The binder in this design run covers a surface of a Lachnospiraceae biotin–[biotin carboxyl-carrier protein] ligase that includes an exposed strand edge, a neighbouring helix and a long loop near the C-terminus. All structures here are computed, and every statement about binding comes from a prediction, not a measurement.

Target sequence: MLNDIRYEYFESVDSTNDRIKSRAHEEESQGLVISAGQQTAGKGRIGRKWESPSHDSIATSILLRPEEIKLDSIPTITVVAAMAVRDALYRIYGLDGQIKWPNDIVLGGKKICGILTEMEMKDNKVWFVVVGIGVNVHNRSFPEDIAFKATSVDLELEKVGGGQGHREELTKEIWNSFKKYYNIFIETQDMTGLKEEYEKHLANRGNRVRIEDRENSYEAVALGINDKGELIVEVDSEERIIRTGEVSVRGIYGYV

Starting binder sequence: MRFPFLDVSAHDKEDAIVLLEAFLDYYAERGDEEAERLLERALEEVRRSPDDASFDFVLASEF

Structure prediction before any mutation:
């Protein structure tokens, strides 16, 4: 169970995920949140970096220490975090964000949030998990290669005559919503108690999506998720489950 | 393109094996032969590594 959430804020760090990992190695307990005004080495998906100009984006990460959790349930925590961000954006700003499975939040097809979960093993079990969340809040321009597919809270509020975003308020609402959903998730270590609510906000549900398998791509219809949080699609009138994780070795270290 | 949603650090060979075997068992129960083959190849690579090696893994979706 996630109970107490403790907040620390820094003007600039390398990565909020890395600051959480450093504290986890110093035996920090579950529930520490580190947020930053700027990340100089922000992390994202493979082949991408999460970059933010000074103080425009939320960069926030939480330390989790789940006890006796199944290893194959850890990827589902990212799916839970997506629910929390989507919920917070709607509750505070009325922005009806949709979840692009597994770890993006979009508005009008444009990305506003990314999520990165990291885990460290020790003594044959999960030692800790870090969930990192980046949200575009005040950003009004983006790097050329992503400008047409990215948006921010302020840009979306402008479209409906609203005000502006507030990074601290949204950060706290995100982690309050995450605490609620995570505590439901951890009871069963799956999406059994969350699936129906998640599917209400799944982007492109009932519509065509492109599935990019390593060497192949194909079109399918997104149907929903299973209890594990894996995407269910339809291809040629047959259901197919898209895996939540494909494990690959990225690096082997330490034996020079 | 790959879209990681879980990065894993395993500080020794046994931790890496435990992780990979858990996912292998999961996909074996589901009859996912392609995932099983990929995980078996990763296990072979880890088992050939020195006992004191550490590993970074990516759990990703190609979506």
């Amino acid at each position: 169970m996630l109970n107490d959430i403790r907040y620390e804020y820094f003007e600039s760090v390398d990565s909020t995920n890395d600051r959480i990992k450093s504290r986890a190695h110093e035996e920090e307990s579950q529930g520490l949140v580190i947020s930053a005004g700027q990340q100089t080495a922000g992390k994202g998906r493979i082949g991408r970096k999460w970059e933010s100009p000074s103080h425009d984006s939320i960069a926030t990460s939480i330390l989790l220490r789940p006890e006796e959790i199944k290893l194959d349930s850890i990827p589902t925590i990212t799916v839970v975090a997506a629910m929390a961000v989507r919920d917070a954006l709607y509750r505070i700003y009325g922005l009806d964000g949709q979840i692009k499975w597994p770890n993006d939040i979009v508005l009008g097809g444009k990305k506003i949030c990314g999520i990165l979960t990291e885990m460290e093993m020790k003594d044959n079990k999960v030692w800790f998990v870090v969930v990192g969340i980046g949200v575009n809040v005040h950003n009004r321009s983006f790097p050329e290669d992503i400008a047409f597919k990215a948006t921010s809270v302020d840009l979306e509020l402008e479209k409906v005559g609203g005000g502006q975003g507030h990074r601290e308020e949204l950060t706290k609402e995100i982690w309050n919503s995450f605490k609620k959903y995570y505590n439901i998730f951890i009871e069963t270590q799956d999406m059994t108690g969350l699936k129906e609510e998640y599917e209400k906000h799944l982007a492109n549900r009932g519509n065509r999506v492109r599935i990019e398998d390593r060497e192949n791509s194909y079109e399918a219809v997104a149907l929903g998720i299973n209890d594990k949080g894996e995407l269910i699609v339809e291809v040629d009138s047959e259901e197919r489950i898209i895996r939540t994780g494909e494990v690959s070795v990225r690096g082997i270290y330490g034996y020079v | 393109m790959r879209f990681p949603f879980l990065d894993v650090s395993a500080h020794d060979k046994e931790d890496a094996i435990v992780l990979l075997e858990a996912f292998l068992d999961y996909y074996a129960e589901r009859g996912d032969e392609e995932a099983e083959r990929l995980l078996e190849r990763a296990l072979e690579e880890v088992r050939r590594s020195p006992d004191d090696a550490s590993f970074d893994f990516v759990l990703a979706s190609e979506f």

The 63-residue binder has two strands and two helices. Its first strand pairs with target T117 to M121, its first helix lies against target L71 to P75, and its second strand follows target S248 to G251. Each round makes its replacements in the best design so far and is compared with that design.

## Round 1

Does L6→V favour or disfavour binding to the target?

Prediction: It strongly disfavours binding. Binder L6, in the first strand, rests against target I74, P75, T117 and E118, spanning the helix and the strand edge. With valine, the binder cannot be placed reliably on the target. Valine is also hydrophobic but is shorter and branches nearer the backbone, so leucine's reach and shape probably matter. L6 stays.

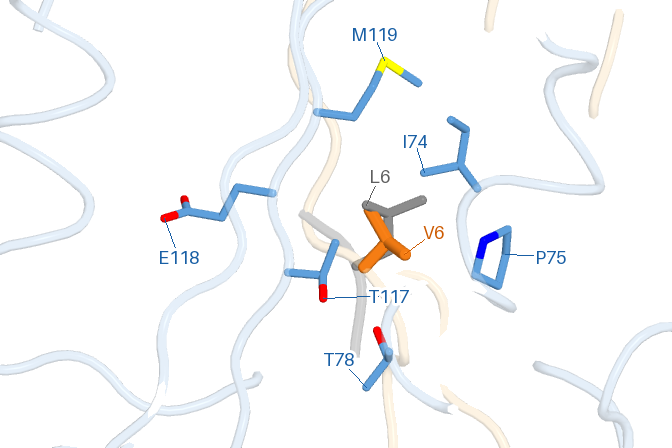
L6→V near target I74, P75, T117 and E118, with the old side chain in grey, the new one in orange and target residues in blue. Each close-up shows one of several predicted models, with close polar atoms joined by dashes; some don't hold up in repeat predictions, and the text doesn't count them.

## Round 2

True or false: E14→S would cost the binder some of its binding?

Prediction: False; binding is retained. Binder E14, in the first helix, touches target N124 and hydrogen-bonds to it. Serine gives up the packing but keeps a hydrogen bond, which suggests that neither glutamate's length nor its charge is required. With no clear gain, the replacement is not kept.

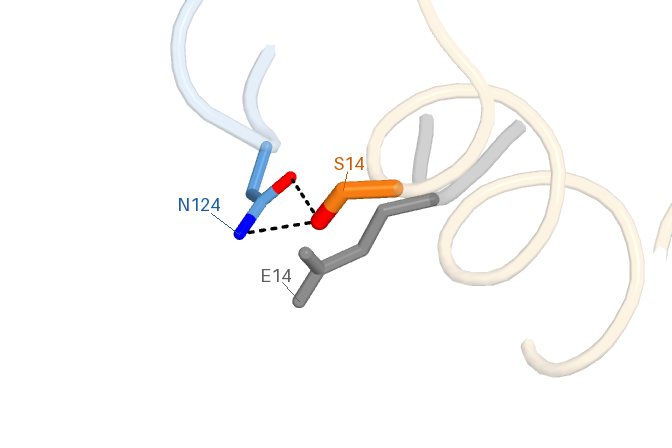
E14→S beside target N124.

## Round 3

Is binding lower or higher after F5→N + V18→Q?

Prediction: Much lower. Binder F5, in the first strand, nestles among target P75, T78, P102, N103, T244 and G245, while V18, in the first helix, meets M121 and N124. Both replacements put a polar amide where a nonpolar side chain lay, and no dependable bound arrangement emerges. Losing the well-surrounded ring is a plausible cause, but the two effects cannot be separated. Neither replacement is kept.

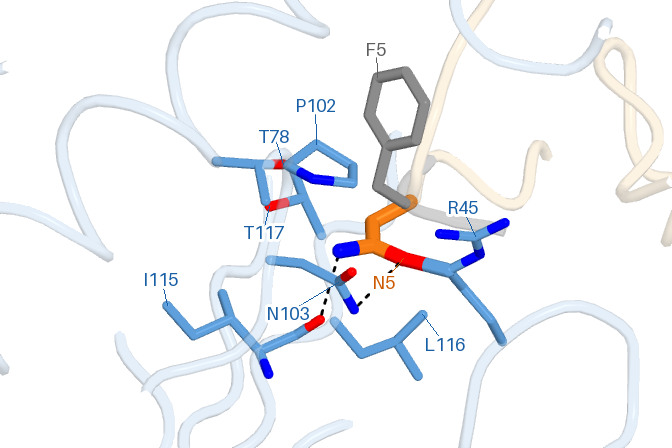
F5→N with target R45, T78, P102, N103 and I115 to T117.

## Round 4

Does F23→K + V58→E favour or disfavour binding?

Prediction: It strongly disfavours binding. Binder F23, in the first helix, covers target L71, D72, P75 and V247. V58, in the second strand, touches target I46 and R250 and pairs through its backbone with S248. After the change, the model of the complex is too uncertain to read. Burying a charge against nonpolar surface is costly, and either replacement could be paying that price. Both are dropped.

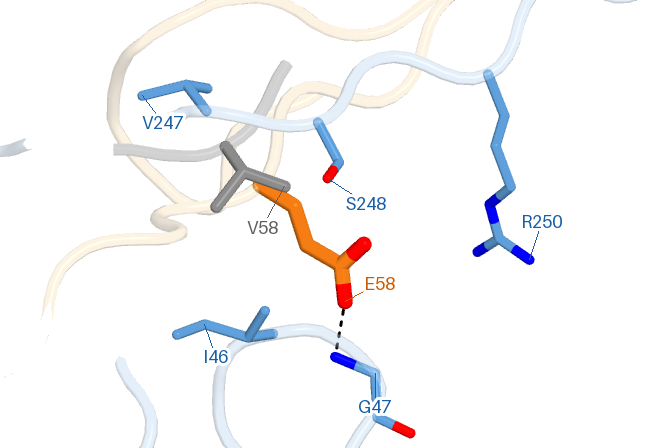
V58→E near target I46, G47, V247, S248 and R250.

## Round 5

True or false: E14→K would weaken binding?

Prediction: True; a great deal of binding is lost. Glutamate hydrogen-bonds to target N124, whereas the lysine variant has no trustworthy docked position. Since serine is tolerated, losing the negative charge is an unlikely explanation. Adding a positive one near target K122 and K125 may be the trouble, though no contact confirms this. E14 remains.

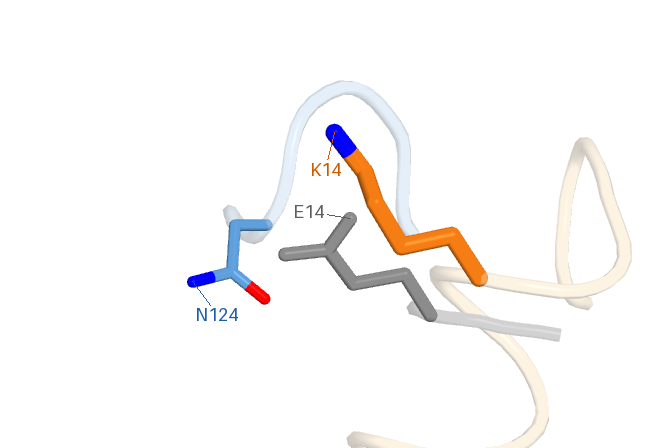
E14→K beside target N124.

## Round 6

Is binding lower or higher after L19→F?

Prediction: Much higher. Binder L19, in the first helix, only grazes target L71, M119 and M121. The larger phenylalanine reaches target V247, while binder F23 loses its contact with that residue and F5 loses its contact with G245. The ring probably fills a hydrophobic space that leucine leaves partly empty. This becomes the best design so far, and F19 is carried forward.

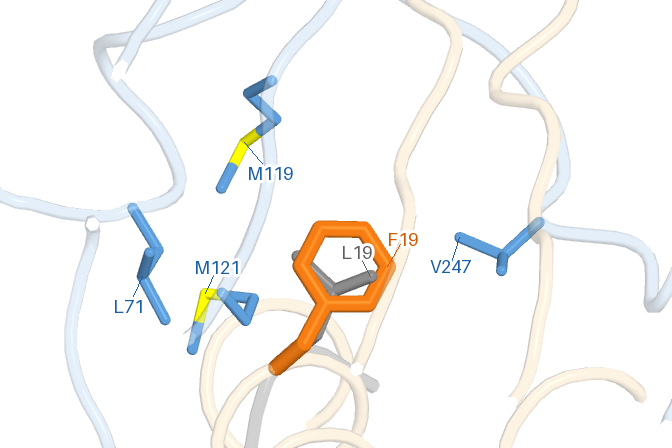
L19→F among target L71, M119, M121 and V247.

## Round 7

Does D7→N + L59→F favour or disfavour binding?

Prediction: It favours binding. Binder D7, in the first strand, forms a salt bridge with target R250 but also sits close to the negative E118. Neutral asparagine gives up both the attraction and the repulsion while preserving the backbone hydrogen bonds to T117 and M119. In the second strand, L59 touches target V247, whereas F59 lies against P75 and G245.

Nearby, binder F5 gains packing with target T78 and N103 and a backbone hydrogen bond to T117, while L6 loses contact with M119. Relief of repulsion, better filling by the ring, or both could explain the gain. The two replacements join F19 in the best design so far.

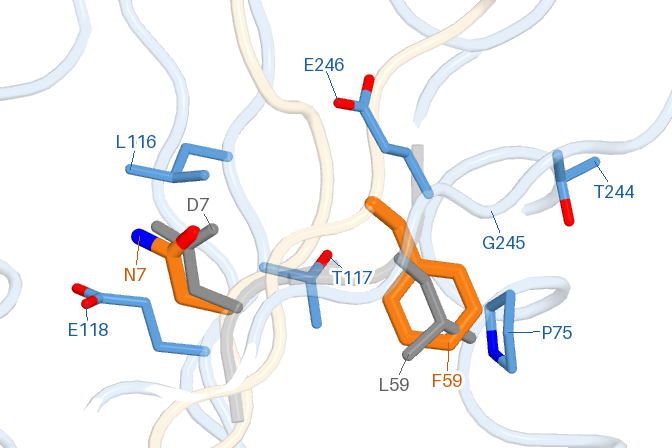
D7→N + L59→F with target P75, L116 to E118 and T244 to E246.

## Round 8

True or false: S9→T + R30→E would cost the binder some of its binding?

Prediction: False; binding holds about level. In the first strand, binder T9 keeps serine's backbone bonds to target M119 and M121 and its contact with E120. In the first helix, R30 has a salt bridge to target E230 and touches I241; E30 pairs with target R243 instead, and binder E34 loses its own bridge to that arginine. The charges seem merely to change partners. Neither replacement is adopted.

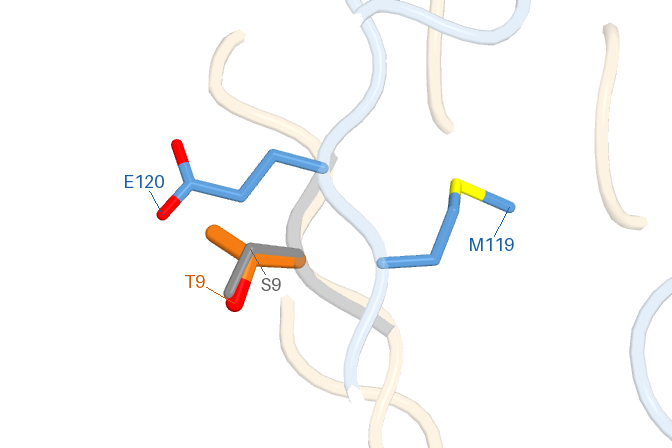
S9→T beside target M119 and E120.

## Round 9

Is binding lower or higher after S9→T alone?

Prediction: Neither; it is essentially the same. Threonine again reproduces serine's contacts with target M119, E120 and M121. The hydrogen bonds here run through the backbone, so an extra methyl group apparently makes little difference. S9 stays.

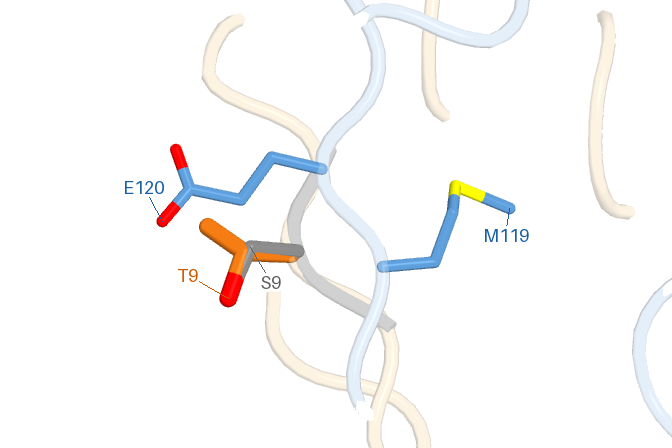
S9→T along the target strand at M119 and E120.

## Round 10

Does A22→N + F55→Y favour or disfavour binding?

Prediction: It strongly disfavours binding. Position 22, in the binder's first helix, touches target L71 as either alanine or asparagine. F55, in the second strand, scarcely meets target R250, while Y55 rests on V249. The binder's N-terminal contacts also shift: P4 gains target P75 and P102, F5 exchanges T78 and P102 for R45, and R2 loses its salt bridge to E246. An amide against leucine or the added hydroxyl could be responsible. Both replacements are discarded.

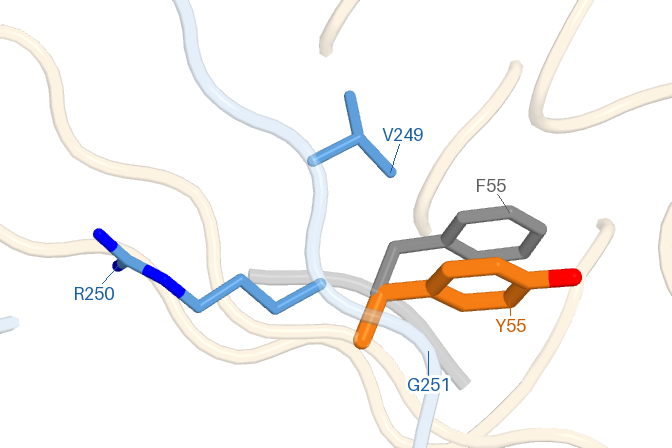
F55→Y near target V249, R250 and G251.

## Round 11

True or false: P4→L would reduce binding?

Prediction: True; binding is lost. Binder P4, in the loop before the first strand, only brushes target N103 and L116. Leucine reaches P75, and binder L6 picks up M119, but F5 loses T78 and N103 and R2 loses its bridge to E246. Proline's rigid backbone may help position its neighbours, which would make it useful despite its sparse contacts. P4 is retained.

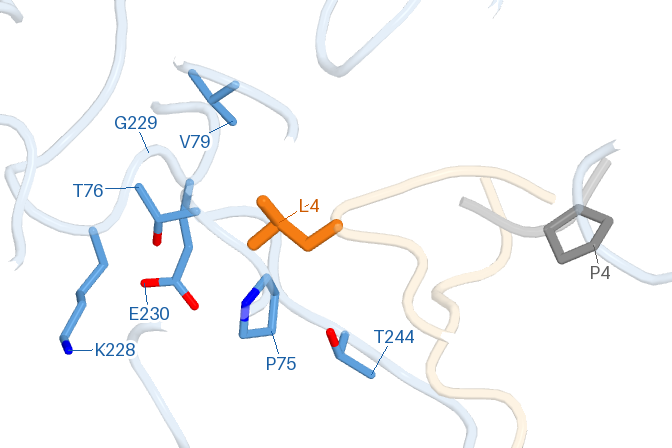
P4→L, with the old binder laid onto the new pose, near target P75, T76, V79, K228 to E230 and T244.

## Round 12

Is binding lower or higher after R30→E alone?

Prediction: Neither; it is about the same. As in round 8, binder position 30 exchanges target E230 and I241 for a salt bridge with R243, and binder E34 loses its link to R243. The target offers both charges here, which probably explains why either sign is acceptable. R30 stays.

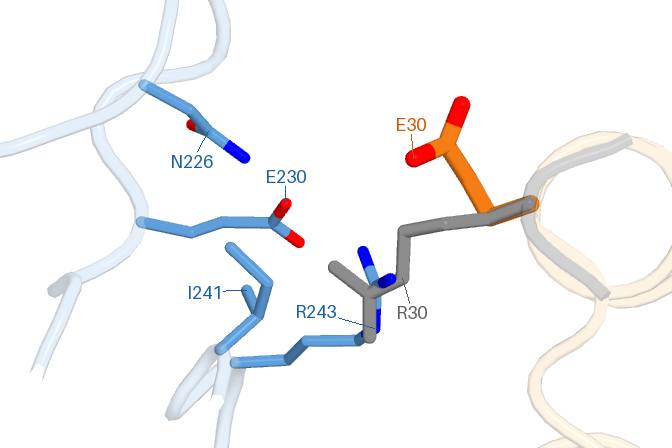
R30→E among target N226, E230, I241 and R243.

## Round 13

Does E34→S + F55→Y favour or disfavour binding?

Prediction: It strongly disfavours binding. Binder E34, in the second helix, bridges to target R243, whereas serine makes no lasting contact. Y55 again rests on target V249. Binder R30 moves from E230 and I241 to R243, and F5 loses T244. Tyrosine is shared with round 10, which makes it a suspect, but it is never tried alone and its contacts do not explain the drop. Neither replacement is kept.

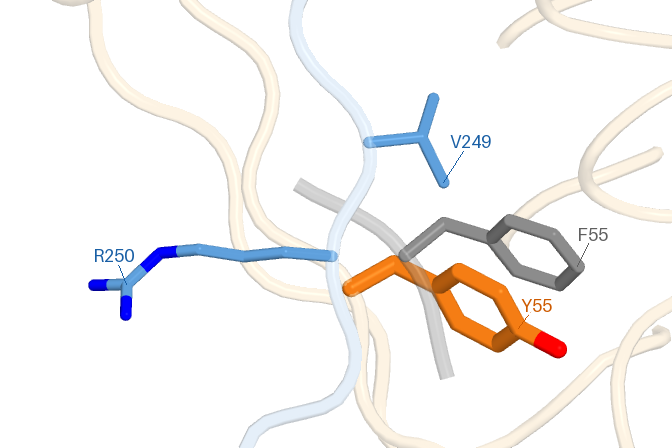
F55→Y beside target V249 and R250.

## Round 14

True or false: F63→T would cost the binder some of its binding?

Prediction: False; binding is retained. The binder's last residue, F63, lies against target K100, W101, V209, I211 and L231. Threonine keeps only W101, adding a hydrogen bond to its backbone, and binder R30 loses E230 and I241. The new bond may compensate, or the chain end may contribute less than its contacts suggest. The best design so far is unchanged.

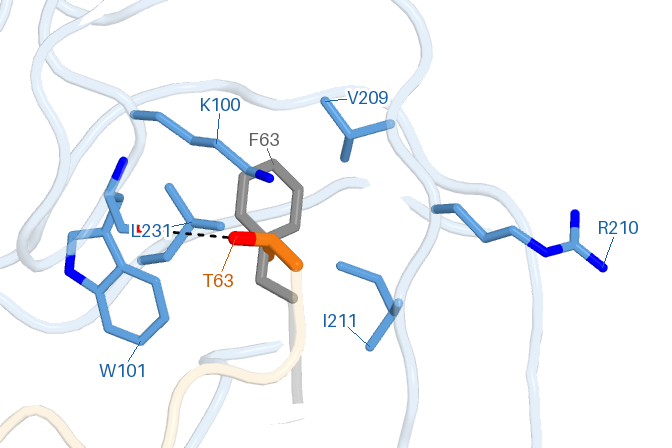
F63→T among target K100, W101, V209 to I211 and L231.

## Round 15

Is binding lower or higher after Y27→N?

Prediction: Lower. Binder Y27, in the first helix, lies against target R243, which the shorter asparagine hardly reaches. Binder F19 also loses target M119, and R30 loses E230 and I241. An aromatic ring offers arginine a broad face to rest on, and removing it probably loosens this side of the interface. Y27 stays.

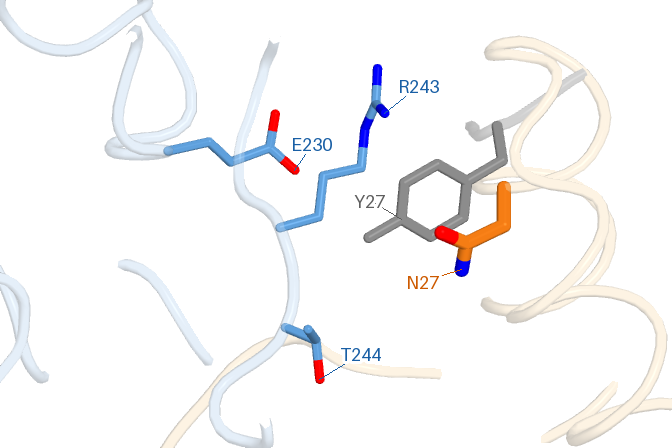
Y27→N near target E230, R243 and T244.

## Round 16

Does V8→A favour or disfavour binding?

Prediction: It does neither. Binder position 8, in the first strand, touches target M119 as either valine or alanine, so a small nonpolar group appears sufficient. Elsewhere, binder E62 gains target G245, while R30 loses E230 and I241 and F57 loses V247, with little net effect. V8 is kept.

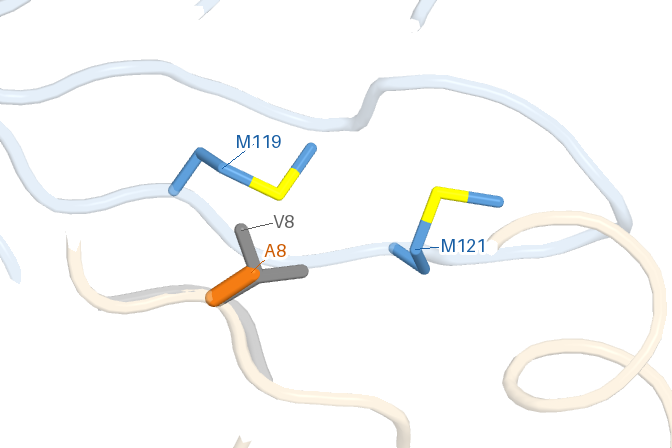
V8→A beside target M119 and M121.

## The final design

The best design overall comes from round 7 and carries D7→N + L19→F + L59→F. It is predicted to bind much better than the starting binder, and its interface is modelled with confidence.

Final binder sequence: MRFPFLNVSAHDKEDAIVFLEAFLDYYAERGDEEAERLLERALEEVRRSPDDASFDFVFASEF

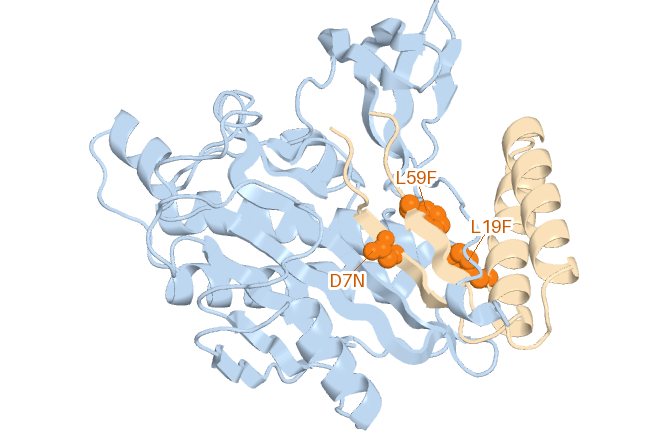
The final complex, with the target in pale blue, the binder in pale orange and the side chains that differ from the start as orange spheres.

## What this target wants from a binder

The predictions favour a strand paired with target T117 to M121, backed by well-fitted hydrophobic side chains. The clearest single-position evidence supports leucine at binder position 6, against target I74 and P75, and phenylalanine at 19, which in the final design meets L71, M119 and M121. An aromatic ring at 27 suits target R243, and proline at 4 appears to support the neighbouring F5. Neutral N7 beside target E118 and aromatic F59 against P75 and G245 are favoured as a pair. F5, V18, F23 and V58 are best left nonpolar, although they are tested only in pairs.

There is more freedom elsewhere: predicted binding changes little with alanine at binder position 8, threonine at 9 or 63, serine at 14, or glutamate at 30. The predictions argue against shortening L6 or Y27, placing lysine at 14, replacing P4 with leucine, and putting polar or charged groups into the hydrophobic contacts. Tyrosine at 55 also warrants caution, since both designs containing it are predicted to bind much more weakly.